# Reading a minibinder interface on a tetratricopeptide repeat protein

The surface covered by the binder is mostly helical, rich in tryptophan and leucine, with charged residues around it. It belongs to a tetratricopeptide repeat protein from Streptomyces goshikiensis, and the sequence may represent just one domain.

Target: MGLVTRWFVTWLWAAALLEGVLTDRLRVLGPEHPHTLATRLDVARWLTNAGEYGRATAELYALLPEQIDALGADHPSVEATRAALSRASTQNSAAPTPTDD

Starting 80-residue minibinder: SAAARRRLLAGYSDQEKVGLVWDFVENVGESESSRAVLRELVEMGLSNPSYSPKAKRFFEALDADDYEEAERLADEIMND

Computed backbone of the complex, before any changes:
Amino acid sequence: MGLVTRWFVTWLWAAALLEGVLTDRLRVLGPEHPHTLATRLDVARWLTNAGEYGRATAELYALLPEQIDALGADHPSVEATRAALSRASTQNSAAPTPTDD
Amino acid sequence: SAAARRRLLAGYSDQEKVGLVWDFVENVGESESSRAVLRELVEMGLSNPSYSPKAKRFFEALDADDYEEAERLADEIMND
């Protein structure tokens, strides 16, 4: 039973759980800690899964320069964020295009 | 927060929670933060005295990394 309704609930639910983890990590580890930055990437990936492409794209655009500053431009997490951004922004462009036909 | 996460779960029946947890497992991937959430969900399930014996076995299977058994139990619970 992986019907559309159940997927919607699962993915929004997962995003909310991870936002809670992010809040805790921001307070305990700080905004530049590698685990905090990785959690921000995860939140954005679950938002993409939930069809929240605009939110995911915005979060990834904000994340990318912070990762570069904290970890260096060649860090593997930067590449992962660029890939996630490409995926979310491509879907964002496709998803907002209504079928006005 | 942990309190907000617990309240988010309080709106579902115990059988619905098993289904949501299994759907999460199927989509968790390799990320450290998503696996940390999974670990928290399993610990909450094992510590909840209200779950039926079958639901407790589902969480025990997850704790043991026995995903074949966990899937079988989740299917039985969701098809009740």

Every structure here, and every gain, loss or tie, is a computational estimate rather than a measurement.

Initially, the binder's first helix lies against target W13, A16 and L17. Its second covers target R6, V9, T10, W13, A14 and W46, and its third reaches target L17, L18, R25, D42 and W46. Each step changes the template, meaning the best binder so far, and is compared with it.

## Step 1: Q15K/E32D/S34A

Under Q15K/E32D/S34A, the interface is predicted to become stronger. Position 15, in helix 2, has no steady contact before or after. In helix 3, the shorter D32 keeps the salt bridge to target R25, while A34 gives up serine's hydrogen bonds to target D42 and W46 and only grazes W46.

Elsewhere, binder D23 and S31 lose hydrogen bonds, but binder V28 gains packing against target W11 and W46. That nonpolar contact may outweigh the lost bonds, though no single change can be credited. All three enter the template.

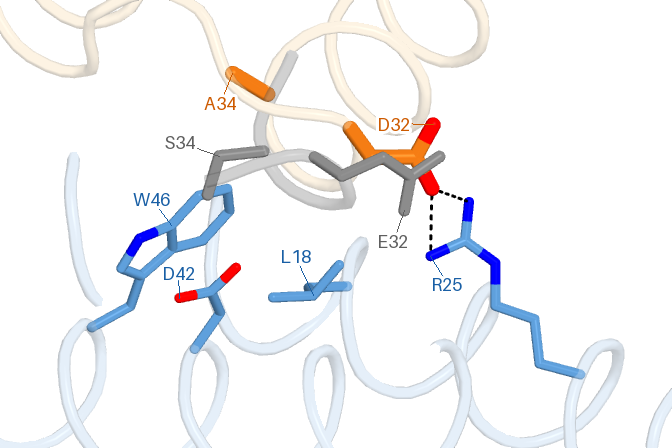
S34A and E32D beside target L18, R25, D42 and W46, with old side chains gray, new ones orange and target residues blue. These views use one predicted model apiece and draw its polar contacts as dashes; the discussion ignores those that don't recur across predictions.

## Step 2: V21I/S33Q

V21I/S33Q on the target: a probable impairment, by prediction. In helix 2, I21 touches target W13 as valine did, but binder L20 loses that ring. In helix 3, Q33 keeps the hydrogen bond to target D42 and trades W46 for A38 and T39. Losing tryptophan packing may be the cost, and the template stands.

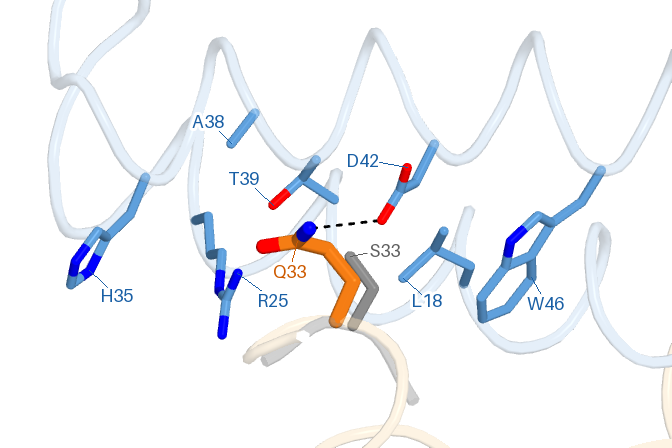
S33Q among target L18, A38, T39, D42 and W46.

## Step 3: D23I

Predicted affinity for the D23I variant goes down. This helix 2 position exchanges its salt bridge with target R6 for packing on T10, W11, A14 and W46. The binder shifts, its E16 takes up R6, and it loses contacts with target M1, V9 and A16. The new packing apparently fails to repay those losses, so D23 stays.

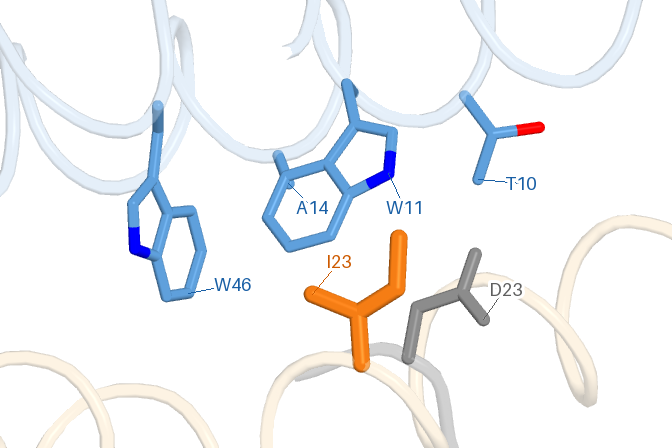
D23I near target T10, W11, A14 and W46, with the old binder laid onto the new pose.

## Step 4: D23F

With D23F, the modelled interface is neither clearly stronger nor weaker. The R6 bridge again disappears and the binder shifts, but phenylalanine reaches target W7 as well as T10, W11, A14 and W46. Binder R5 also gains a salt bridge with target D24. These gains may roughly balance the losses, and the template is retained.

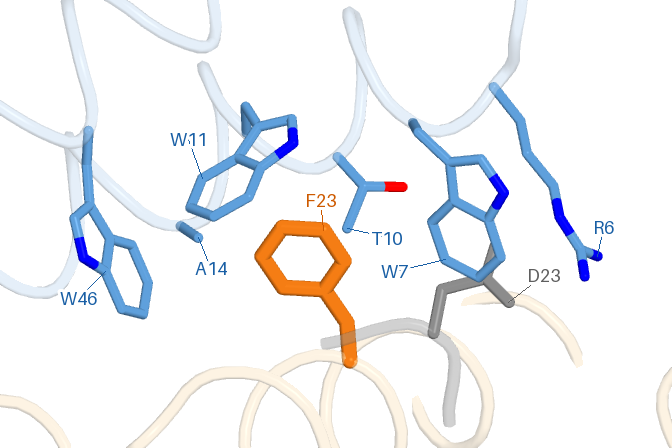
D23F with target R6, W7, T10, W11, A14 and W46.

## Step 5: Y12T/S33Y

Y12T/S33Y is expected to be a severe impairment. No reliable bound arrangement emerges, so only the old contacts guide us. Threonine may be too short to cover target M1 and V9 as the loop's Y12 does, and tyrosine may crowd the place where S33 meets target L18, D42 and W46. Neither is kept.

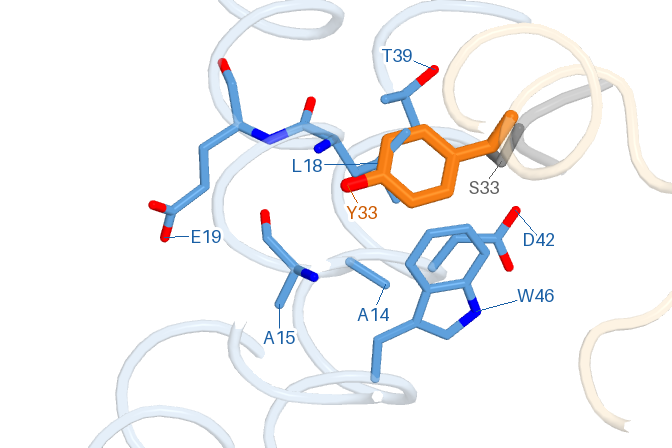
S33Y near target L18, D42 and W46, with the variant laid onto the template's pose.

## Step 6: L9F/V28F

Predicted affinity for L9F/V28F drops sharply. F9, in helix 1, still packs against target W13. F28, in the loop after helix 2, keeps target W11 and W46 and adds A14. These contacts do not explain the drop, a reminder that touching more need not mean fitting better. The pair is discarded.

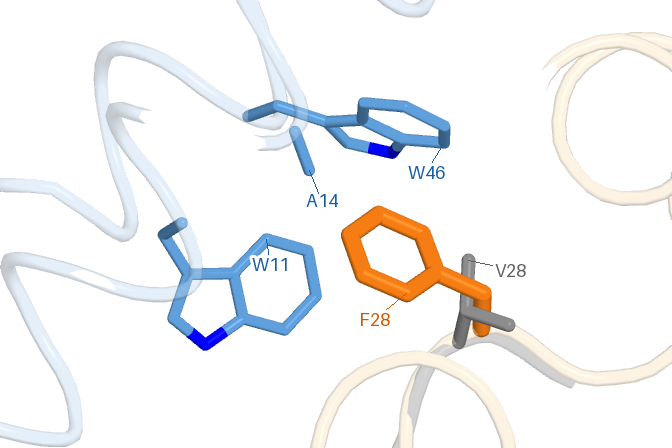
V28F beside target W11, A14 and W46.

## Step 7: E16R

Under E16R, the computed interface becomes much weaker. Glutamate at this helix 2 position has no steady partner, whereas arginine puts positive charge near target R6. Binder Y12 also loses target M1, and binder S33 loses W46. Repulsion is a plausible cause, so even a residue without direct contacts can matter. E16 remains.

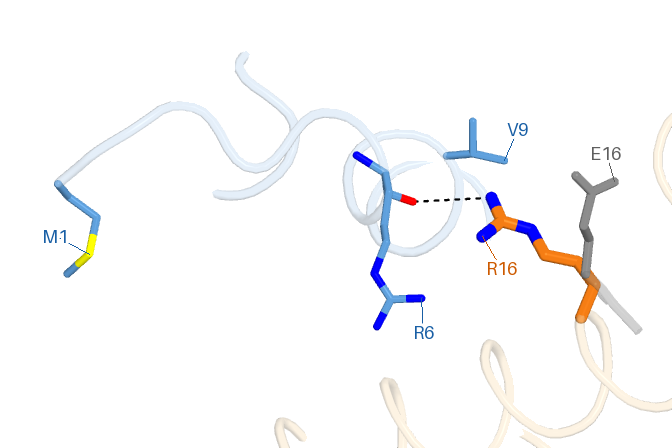
E16R near target M1, R6 and V9.

## Step 8: D23P/A36S

D23P/A36S on the target: a large predicted loss. Proline replaces the bridge to target R6 with packing on V9, W11, A14 and W46, while S36, in helix 3, loses alanine's contact with target V21. The binder shifts and its L9 leaves target W13. Proline lacks the backbone NH needed for helical hydrogen bonding and may distort helix 2, but either change could contribute. Both are dropped.

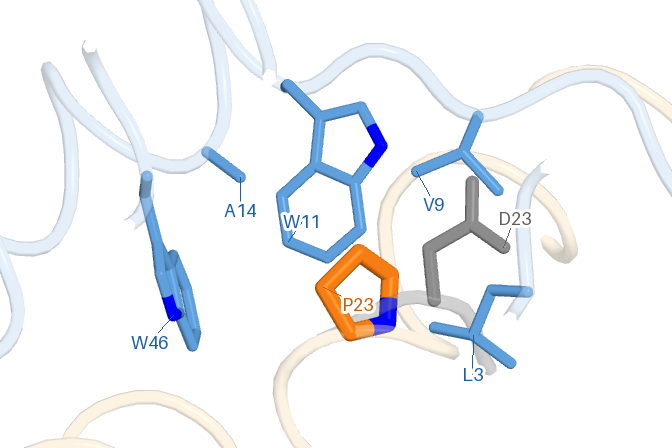
D23P among target V9, W11, A14 and W46, with the old binder laid onto the new pose.

## Step 9: E16Y/F24R/S33D

Expected affinity for E16Y/F24R/S33D falls steeply, and the model cannot place the binder with confidence. Y16 removes a negative charge near target R6. R24 introduces charge where helix 2 had phenylalanine against target A14 and W46, and D33 would set an acid beside target D42. Any of these could hurt, and the template is unchanged.

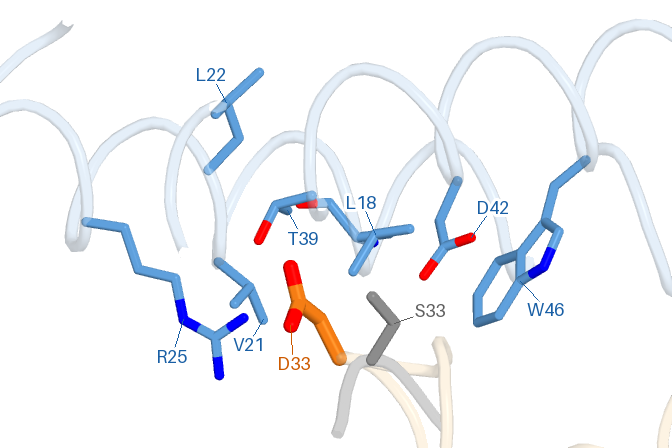
S33D near target L18, D42 and W46, with the variant laid onto the template's pose.

## Step 10: L8K/S33I

With L8K/S33I, the interface is predicted to be far weaker, and its geometry is uncertain. Lysine brings charge to a helix 1 position that packed on target L12. Isoleucine's side chain cannot replace serine's hydrogen bond to target D42. Both look like chemical mismatches, though their effects cannot be separated, and neither is adopted.

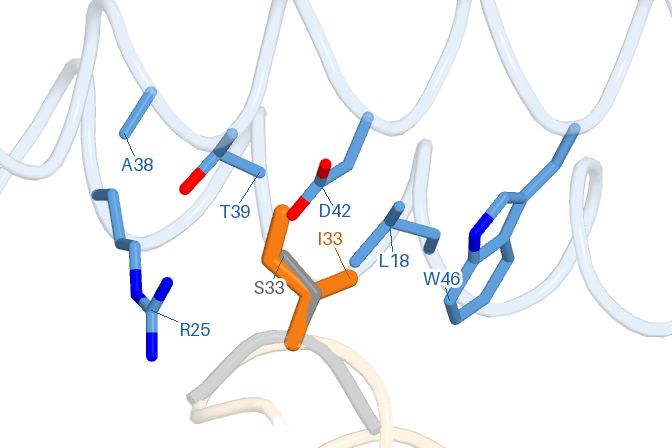
S33I near target L18, D42 and W46, with the variant laid onto the template's pose.

## Step 11: L20P

L20P comes out as a major impairment in the prediction, with no trustworthy docking. Leucine here packs on target R6, V9, T10 and W13. Proline probably both removes that packing and disrupts helix 2, so the template keeps leucine.

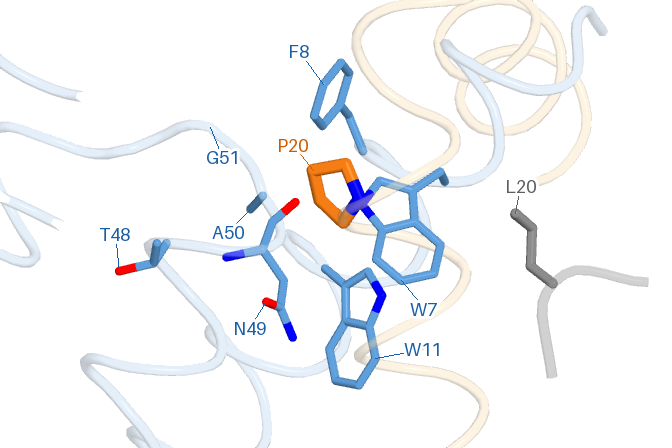
L20P with target W7, F8, W11 and N49, the variant laid onto the template's pose.

## Step 12: D23E

Predicted affinity for D23E goes up. Aspartate's salt bridge to target R6 gives way to glutamate packing on target T10. The extra methylene may supply that contact while leaving negative charge near R6, without the shift seen with isoleucine or phenylalanine. E23 joins the template.

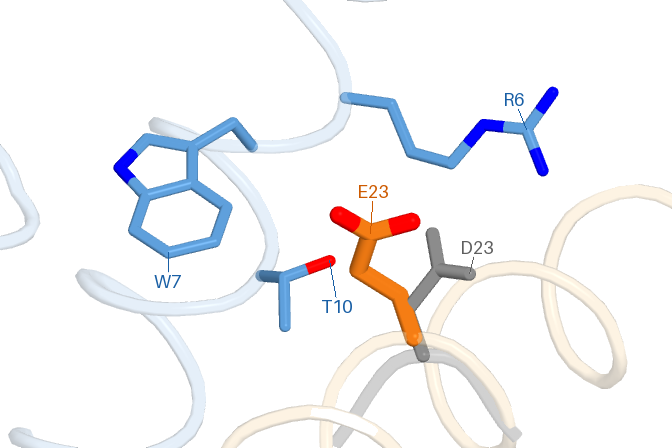
D23E beside target R6, W7 and T10.

## Step 13: L20F/A36E

Under L20F/A36E, the modelled interface grows stronger. F20 keeps leucine's contacts with target M1, R6, V9 and W13, losing T10. E36 still packs on target V21 and adds a salt bridge to R25, while binder E40 no longer sits near the like-charged target D24. Better electrostatics and an aromatic fit could each help, and both changes are carried forward.

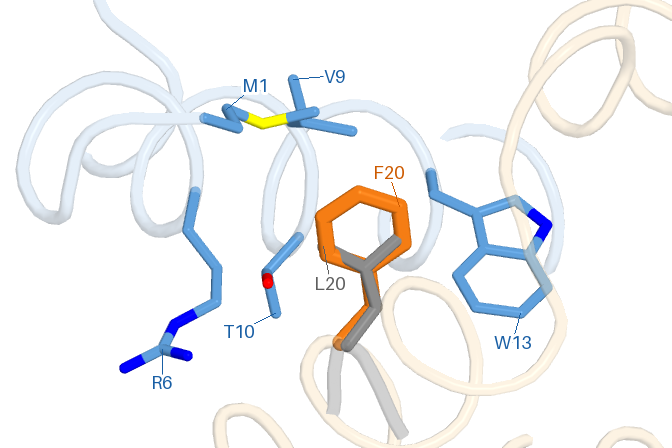
L20F among target M1, R6, V9, T10 and W13.

## Step 14: L9F

L9F alone on the target: a heavy computed loss. Phenylalanine touches target W13 as leucine did, and binder Y12 gains that contact, but binder V21 and L41 lose it. The larger ring may disturb how several side chains share W13. This could also account for step 6, although that template differed. L9 stays.

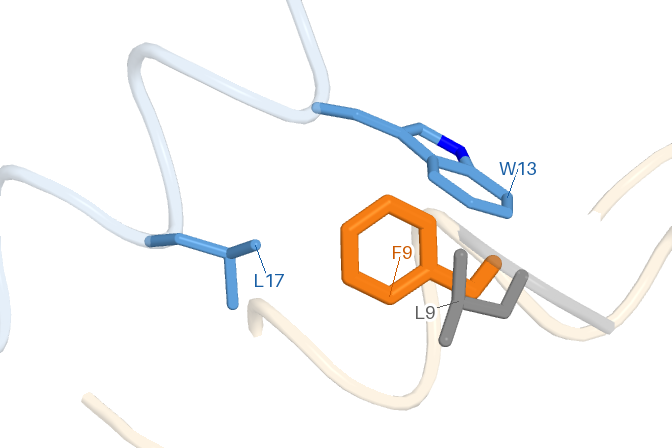
L9F beside target W13 and L17.

## Step 15: V28W

Predicted affinity for V28W goes far down, with no dependable pose. Valine rests against target W11 and W46, where an indole ring may simply lack room. The template keeps valine.

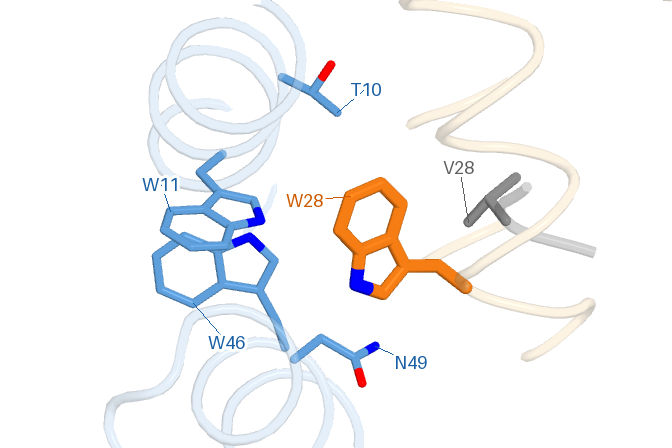
V28W near target T10, W11, W46 and N49.

## Step 16: A34W/V37F

Under A34W/V37F, the interface is expected to weaken greatly, and the binder's placement is unresolved. A34 only brushes target W46, while V37 packs against L17, L18 and W46. Enlarging both probably pushes helix 3 away, though either alone might suffice. Neither is retained.

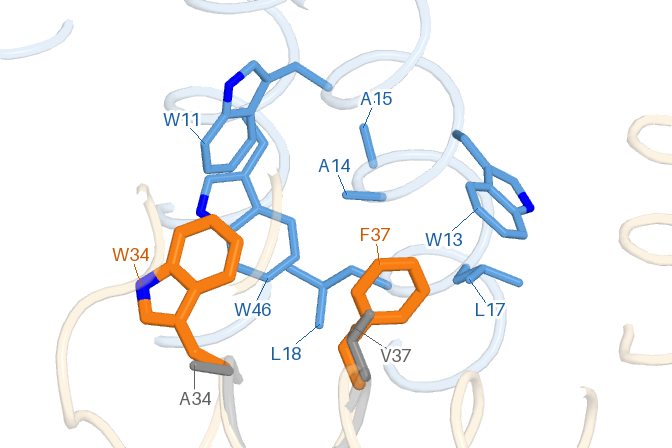
A34W and V37F near target L17, L18 and W46, with the variant laid onto the template's pose.

## What this target wants

The best design comes from step 13 and carries Q15K/L20F/D23E/E32D/S34A/A36E. It is predicted to bind much better than the start, with a confidently modelled interface.

Final binder: SAAARRRLLAGYSDKEKVGFVWEFVENVGESDSAREVLRELVEMGLSNPSYSPKAKRFFEALDADDYEEAERLADEIMND

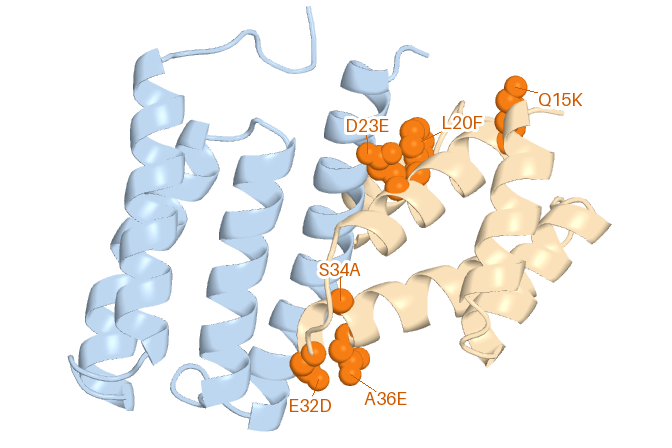
The final complex, with the target pale blue, the binder pale orange and side chains that differ from the start as orange spheres.

The predictions favor closely fitted nonpolar side chains over the target's tryptophans. Binder L8, L9, F20, V21 and L41 surround target W13, while binder F24, V28 and V37 pack on W46. Binder Y12 and F20 cover target M1 and V9.

Around this core, they favor acids facing arginines. In the final model, binder E23 bridges to target R6, and binder D32 and E36 bridge to target R25. Binder S33 offers a small hydrogen-bonding group to target D42. Every replacement there fares worse, although always alongside other changes.

The clearest things to avoid on the binder are phenylalanine at 9, tryptophan at 28, arginine at 16 and proline at 20. Nonpolar side chains at 23 bring no predicted gain, and combined changes also argue against extra bulk at 34 and 37 or charge at 8 and 24.